Designing a minibinder against a Pseudoalteromonas PilZ domain-containing protein

The starting design is an 85-residue minibinder of three helices. It lays its second helix across a largely nonpolar patch of strands and loops on the target, a PilZ domain-containing protein from Pseudoalteromonas. All structures and binding effects here are inferred by computation, not observed in experiments.

Target sequence: MIHEDKRRFMRMMVNAQAELTVSQSGEKIVGVCQDLSATGLSVEIDSPLEVGELTTVFINSKSATIPPFNANAKVVRCTSTEDSSDAYIIGLEIVQIN

Starting design: DDEQEQEEEEIIEEIIREALRLYRENNLDENELFFLILILVFRRAARRAREEGGDDERRRRRFLRFAARLLERAFERVMEIINNQ

Here is the predicted structure of the unmutated complex.
Amino acid sequence: MIHEDKRRFMRMMVNAQAELTVSQSGEKIVGVCQDLSATGLSVEIDSPLEVGELTTVFINSKSATIPPFNANAKVVRCTSTEDSSDAYIIGLEIVQIN
Amino acid sequence: DDEQEQEEEEIIEEIIREALRLYRENNLDENELFFLILILVFRRAARRAREEGGDDERRRRRFLRFAARLLERAFERVMEIINNQ
């Protein structure tokens, strides 16, 4: 087992719908959360966000048994995908769990 | 240190017990089980970080440390349990 590499990649593959609300504008953006860890998450959306933007992230499971993930997060990375110029991977740093 | 680690182990055991109960009772799949564990860990780590006080930045750093460590330990423990069945 590769200790440090696995610890850095202790990210859960989520592949679930996520709703971002940009705090400053109130804009709501629906995308797909790709992975989630204690430090942050990545979400694919169809528009870019500025690094430093504050957001609220909501991820609900299809199962009613599982409570939603709800957090305040800051955009720390925004990159376009290789497959499409209309898709962006947003890196988010968790600021606070709600 | 040893007291901190013991307390974390008790938290992990509580989380795993609850997650496995819900997993079995509601026929969750493994992805749902791990997402449930992640949510339970985050909620407990956030509560613990708030209870210890301090300014917002110090609380956030404690949350990140607690959550990352608890997740690592909880996922390792659950993988062990599942693989032994």

On binder helix 2, F35 rests against target M12, I59, S61 and I66, while F42 meets target L36, S37, A38, F69, I94 and I97. The end of helix 1 and the following loop lie against target T65 and I66. Helix 3 reaches target V95 and I97 at one end and M10 at the other. Each trial edits the binder and is compared with the template, the best design up to that point.

What does A67G do to a helix 3 alanine that only grazes target A38? It underperforms the starting design in silico and is dropped. Glycine keeps the same faint contact, so the cost may lie within the binder, since glycine tends to make a helix less stable.

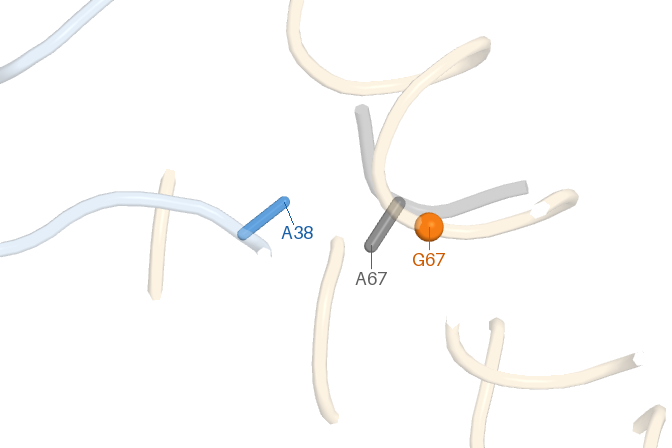
A67G is shown near target A38, with the old side chain gray, the new one orange and target residues blue. Each close-up shows one of several predicted models, with close polar atoms joined by dashes; some don't hold up in repeat predictions, and the text doesn't count them.

How does E72R fare, reversing the charge of a helix 3 residue that lies against target M10? This design outperforms the template in silico and takes its place. Arginine keeps the M10 contact and adds a salt bridge to target E4. Elsewhere, binder F34 reaches target I2, and binder R60 meets target E93 and hydrogen bonds to the backbone of I94. A long, positive side chain probably suits this spot because it can lie along the methionine while reaching a polar partner.

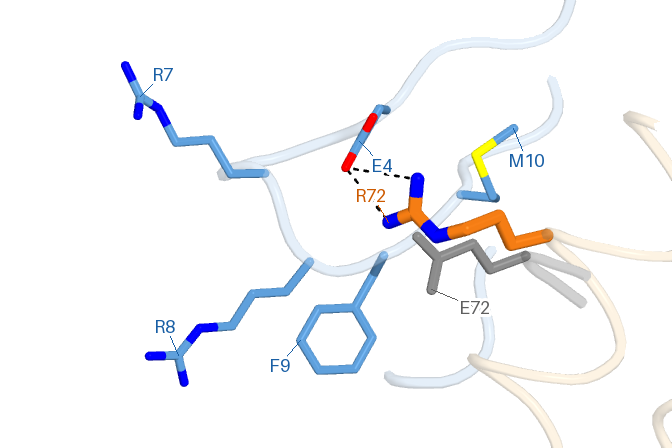
E72R is shown with target E4, R7, R8, F9 and M10.

What follows from F63Y, which adds a hydroxyl to the helix 3 ring resting on target I97? In silico, it underperforms by a wide margin. Tyrosine still touches I97, but binder F34 loses target I2 and binder F35 loses target M12. The hydroxyl may be hard to accommodate here, shifting the binder enough to loosen distant contacts.

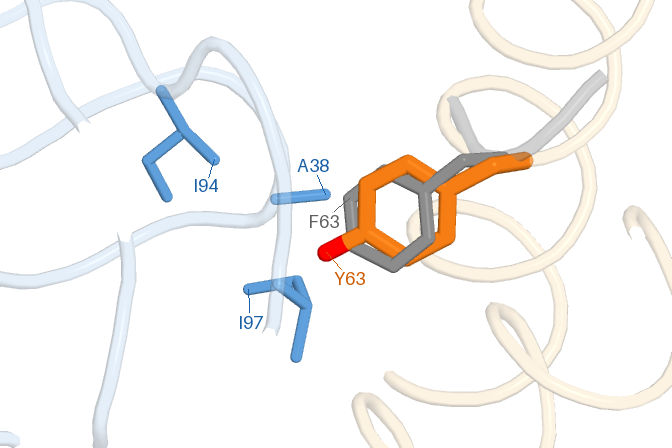
F63Y is shown with target A38, I94 and I97.

And what of F63I, which puts a branched aliphatic side chain in place of that same ring on target I97? It also underperforms in silico, so phenylalanine stays. Isoleucine makes no lasting target contact. Binder L64 picks up I97, but binder F42 loses target S37, and binder R60 trades target E93 for V95. Together, the two edits suggest that this position needs both the reach and the nonpolar edge of phenylalanine.

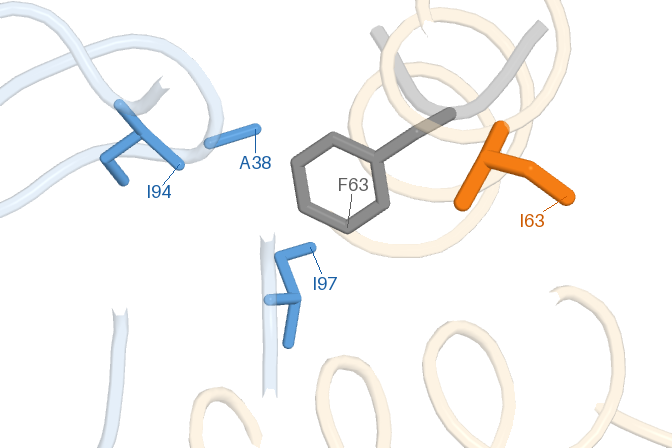
F63I is shown with target A38, I94 and I97.

How does L22F work out in helix 1, where leucine sits against target T65? The template stays, because the variant underperforms in silico. The larger ring hardly meets T65, although binder E32 gains a hydrogen bond to the backbone of target S63. Leucine's shape probably fits this edge of the interface more closely.

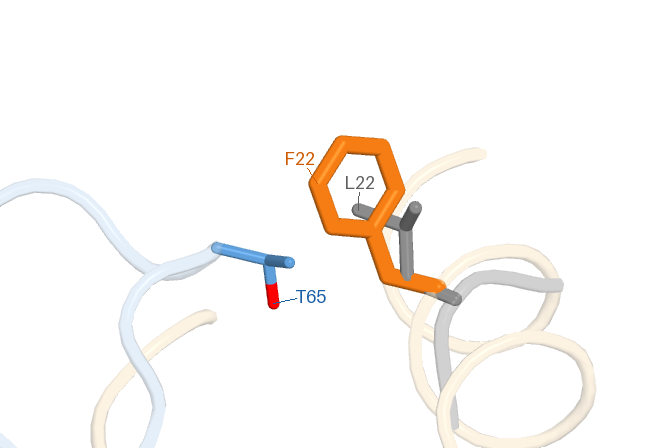
L22F is shown with target T65.

What happens with L38M, at a helix 2 position touching target M12 and L36? The variant outperforms in silico and becomes the template, carrying E72R with it. Methionine keeps both partners, and binder F63 now also touches target A38. An unbranched, flexible chain may settle more easily between these nonpolar residues and let its neighbors sit closer.

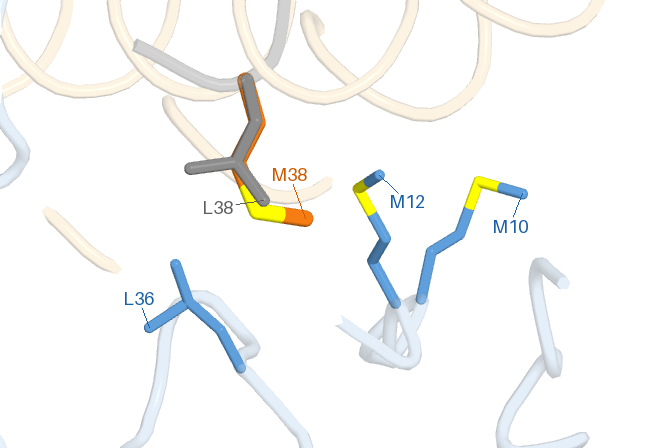
L38M is shown with target M10, M12 and L36.

What is the effect of F34G, which removes a helix 2 ring lying on target I2 and M12? It underperforms in silico and is set aside. Glycine barely reaches either residue. Binder N31 gains a hydrogen bond to the backbone of target M1, and binder L71 meets target M10 while binder R72 loses it. These adjustments apparently cannot make up for the missing nonpolar surface and a more flexible helix.

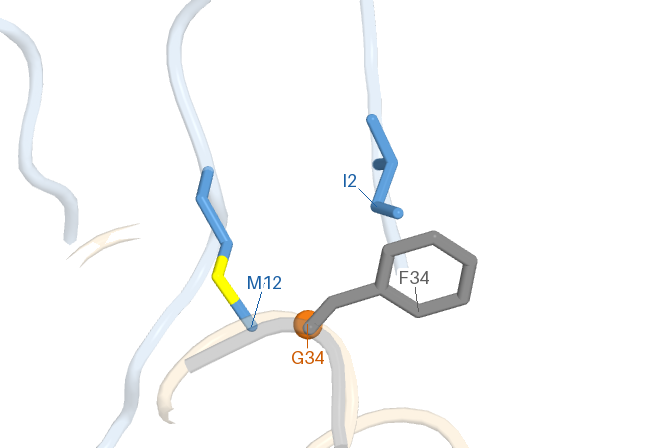
F34G is shown with target I2 and M12.

How do I39L, R43H, F63W and A68L behave together? In the template, binder I39 touches target P67 and F69, R43 touches P67, F63 touches A38 and I97, and A68 touches F9. The combination underperforms heavily in silico. The binder shifts on the target: L39 keeps the same partners, but H43 moves to target I97, W63 to I94 and L68 to A38. Binder F35 and M38 both lose target M12. Added bulk on helix 3 could be displacing the binder, though no single edit can be blamed.

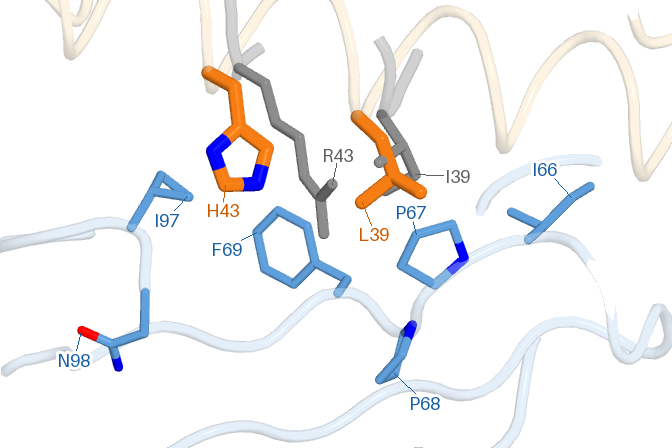
I39L and R43H are shown with target I66, P67, P68, F69, I97 and N98.

What does R43Q do alone, replacing the helix 2 arginine that leans on target P67? It performs about level with the template in silico and is not adopted. Glutamine only brushes P67, while binder L71 gains contact with target M10. Neither the arginine's charge nor its contact with the proline seems essential.

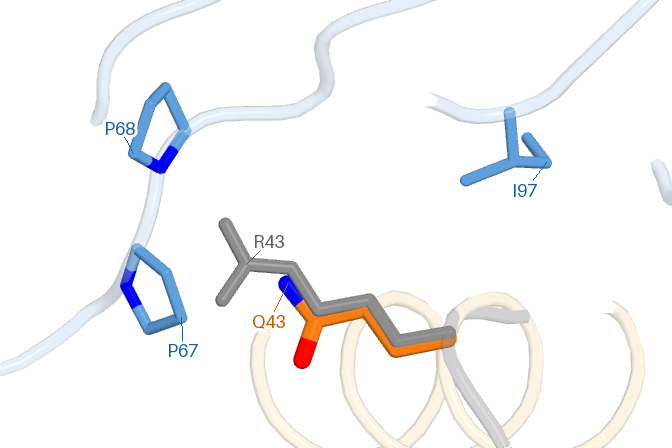
R43Q is shown with target P67, P68 and I97.

What comes of combining N26D, F35E, I39T and A67V? Binder N26 lies on target T65, F35 on M12, V14, I59, S61 and I66, and I39 on P67 and F69, while A67 grazes A38. The result severely underperforms in silico. The binder cannot be placed on the target with confidence, so new contacts cannot be described. Putting charged and polar groups against a nonpolar patch is a plausible cause, but the edits are not separated.

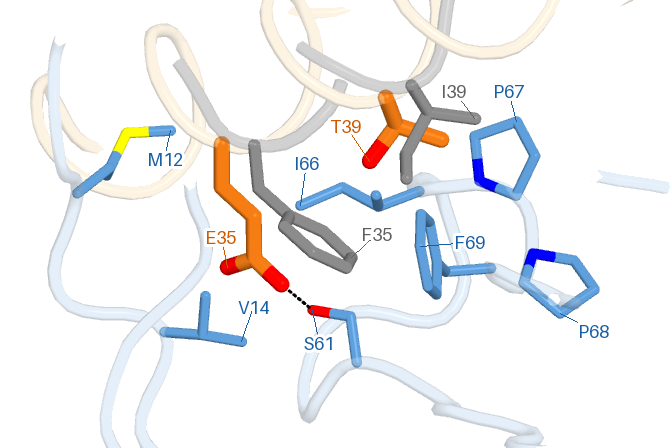
F35E and I39T are shown with target M12, V14, S61, I66, P67, P68 and F69.

How does the set F34G, R43Q, A68D and M79G compare? Binder F34 touches target I2 and M12, R43 touches P67, A68 touches F9, and M79 has no regular partner on the target. This set underperforms in silico and is discarded. Both glycines lack stable target contacts, and Q43 skims target P67 and P68. D68 keeps target F9 and adds a hydrogen bond to the backbone of M10. Since F34G is harmful alone, it likely contributes, and the aspartate's own effect remains unknown.

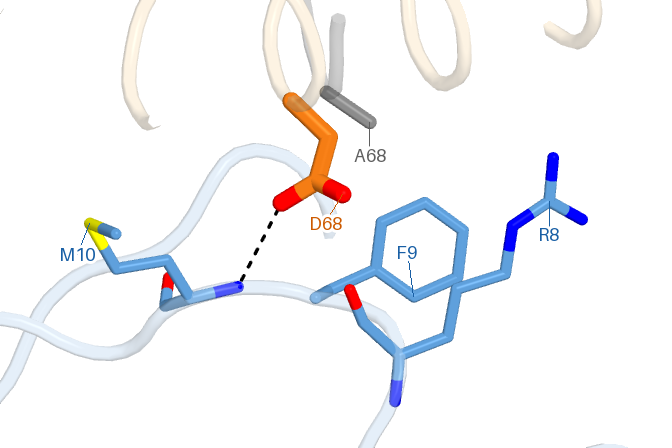
A68D is shown with target R8, F9 and M10.

What about R43Q and A68D alongside L64A and L71I? Binder R43 rests on target P67 and A68 on F9, while L64 touches F9, A38 and T39, and L71 grazes M10. This combination outperforms in silico, and all four edits enter the template. Q43 and I71 make only faint contacts, and A64 keeps target F9 and A38 but gives up T39. D68 again bonds to the backbone of target M10, and binder R72 now bonds to that of target R8, although binder R60 loses its bond to target I94 and binder F63 leaves target A38. The smaller residue at 64 may help helix 3 settle against this loop, but the credit belongs to the group.

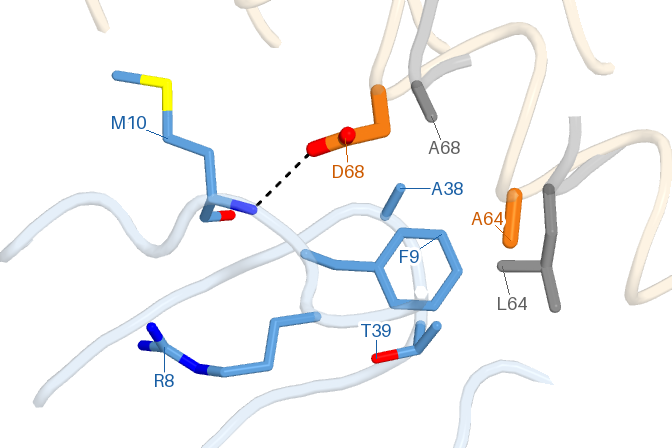
L64A and A68D are shown with target R8, F9, M10, A38 and T39.

What changes with Q6R, at a helix 1 position with no lasting target contact? In silico the two designs are roughly tied, and the template stands. Arginine finds no partner either, presumably because it is too far from the target.

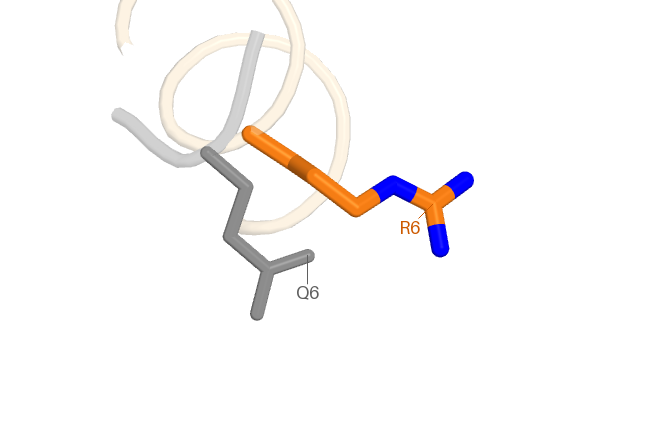
Q6R is shown with no target residue close enough to draw.

Where do N26L, I39Y, F63L and R72E lead? Binder N26 hydrogen bonds to target T65, I39 touches P67 and F69, F63 touches I97, and R72 lies on M10 while bonding to the backbone of R8. The design underperforms sharply in silico. L26 touches target T65 and I66 without the hydrogen bond, Y39 misses F69, L63 has no stable contact, and E72 keeps only M10. Binder F35 also loses target M12 and I66. Undoing the helpful E72R and removing the ring at 63 probably both contribute, though their shares are unknown.

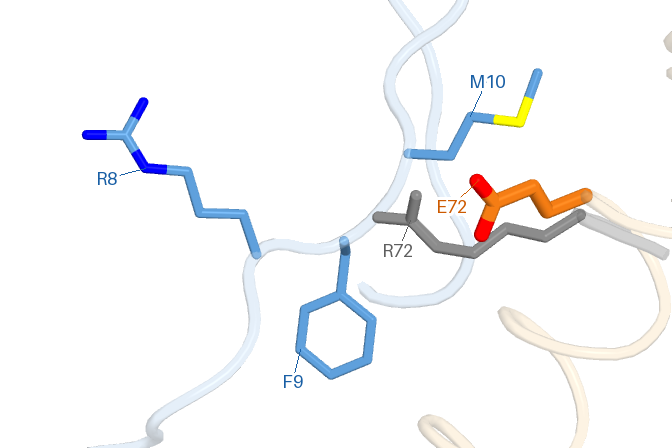
R72E is shown with target R8, F9 and M10.

What results from N26L, F42Y, Q43R and D68N? Binder N26 bonds to target T65, F42 nestles among L36, S37, A38, F69 and I97, Q43 brushes P67, and D68 touches F9 and bonds to the backbone of M10. By a large margin, the variant underperforms in silico. L26 moves to target I66, R43 rests on P67, and N68 bonds to the backbones of R8 and M10. Y42 bonds to the backbone of target A38 but loses L36, S37 and F69, and binder M38 loses target M12. New hydrogen bonds seem not to repay the lost packing, although the tyrosine is not tested alone.

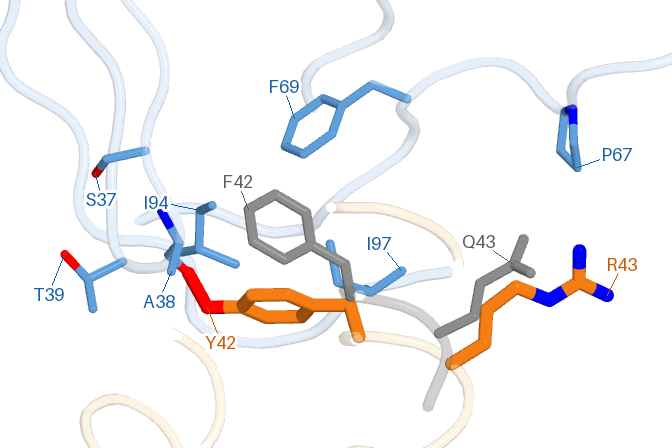
F42Y and Q43R are shown with target S37, A38, T39, P67, F69, I94 and I97.

How does R65K fare, shortening a positive helix 3 side chain that lies against target F9? It roughly matches the template in silico and is not kept. Lysine makes only glancing contact with F9, which suggests that this peripheral packing adds little to predicted binding.

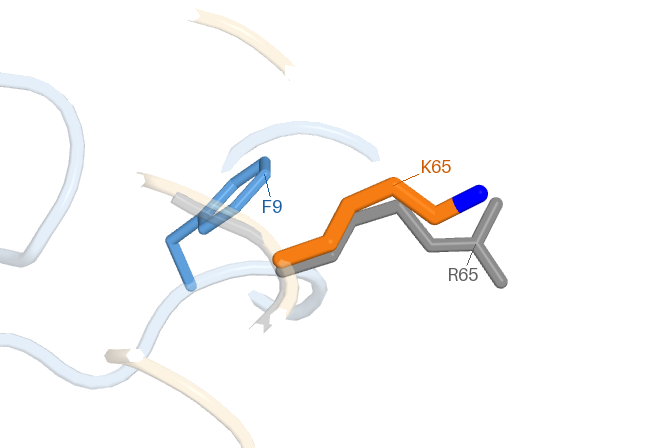
R65K is shown with target F9.

What does A46E bring to a helix 2 position touching target I97? The outcome in silico is essentially unchanged, so alanine remains. Glutamate keeps the contact and adds a hydrogen bond to the backbone of I97, while binder F35 gains target F69. The added contacts do not explain the lack of improvement.

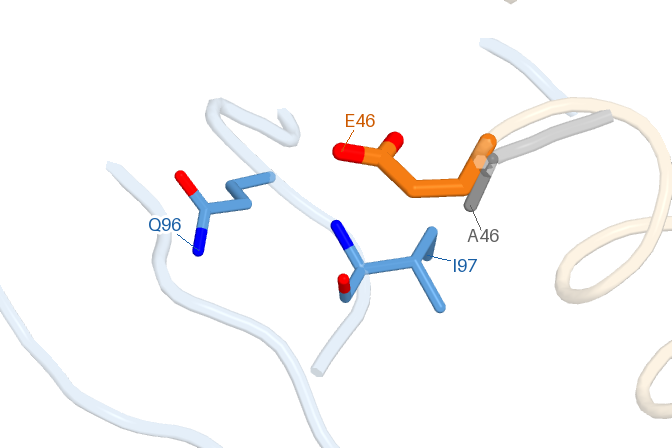
A46E is shown with target Q96 and I97.

The best design overall comes from the twelfth trial and carries L38M, R43Q, L64A, A68D, L71I and E72R. It far outperforms the starting design in silico, and its interface is predicted with confidence.

Final design: DDEQEQEEEEIIEEIIREALRLYRENNLDENELFFLIMILVFQRAARRAREEGGDDERRRRRFARFADRLIRRAFERVMEIINNQ

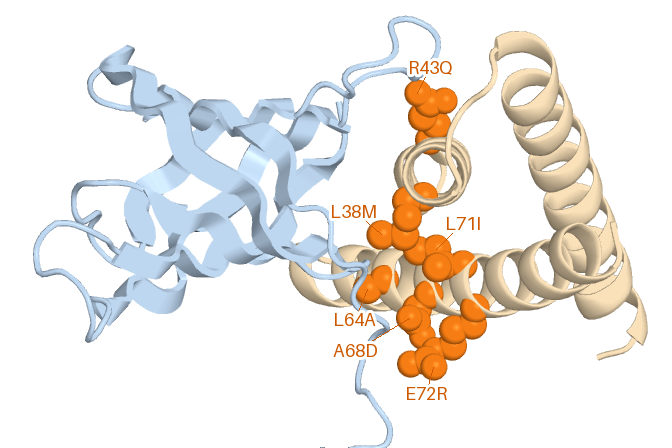
The final complex is shown with the target pale blue, the binder pale orange and the side chains that differ from the start as orange spheres.

For this target, the predictions favor a nonpolar face on binder helix 2. Phenylalanines at 34 and 35 cover target M12, with F35 extending to I59 and I66. Methionine at 38 lies on target M12 and L36, isoleucine at 39 on P67 and F69, and phenylalanine at 42 among L36, A38, F69 and I97. The evidence for binder positions 35, 39 and 42 rests on contacts and grouped edits. At the edges, the predictions favor phenylalanine at 63 against target I97 and leucine at 22 against target T65, which binder N26 also hydrogen bonds.

Along the target loop from R8 to M10, the favored binder has arginine at 72 and, as part of a group, alanine at 64 and aspartate at 68. In the final model, R72 and D68 bond to the target backbone, and the earlier salt bridge to target E4 is no longer among the main contacts. Binder positions 6, 43, 46 and 65 tolerate the single edits tried. The predictions argue against glycine at 34 or 67, a ring at 22, replacing F63 and, less directly, polar groups in the central nonpolar patch.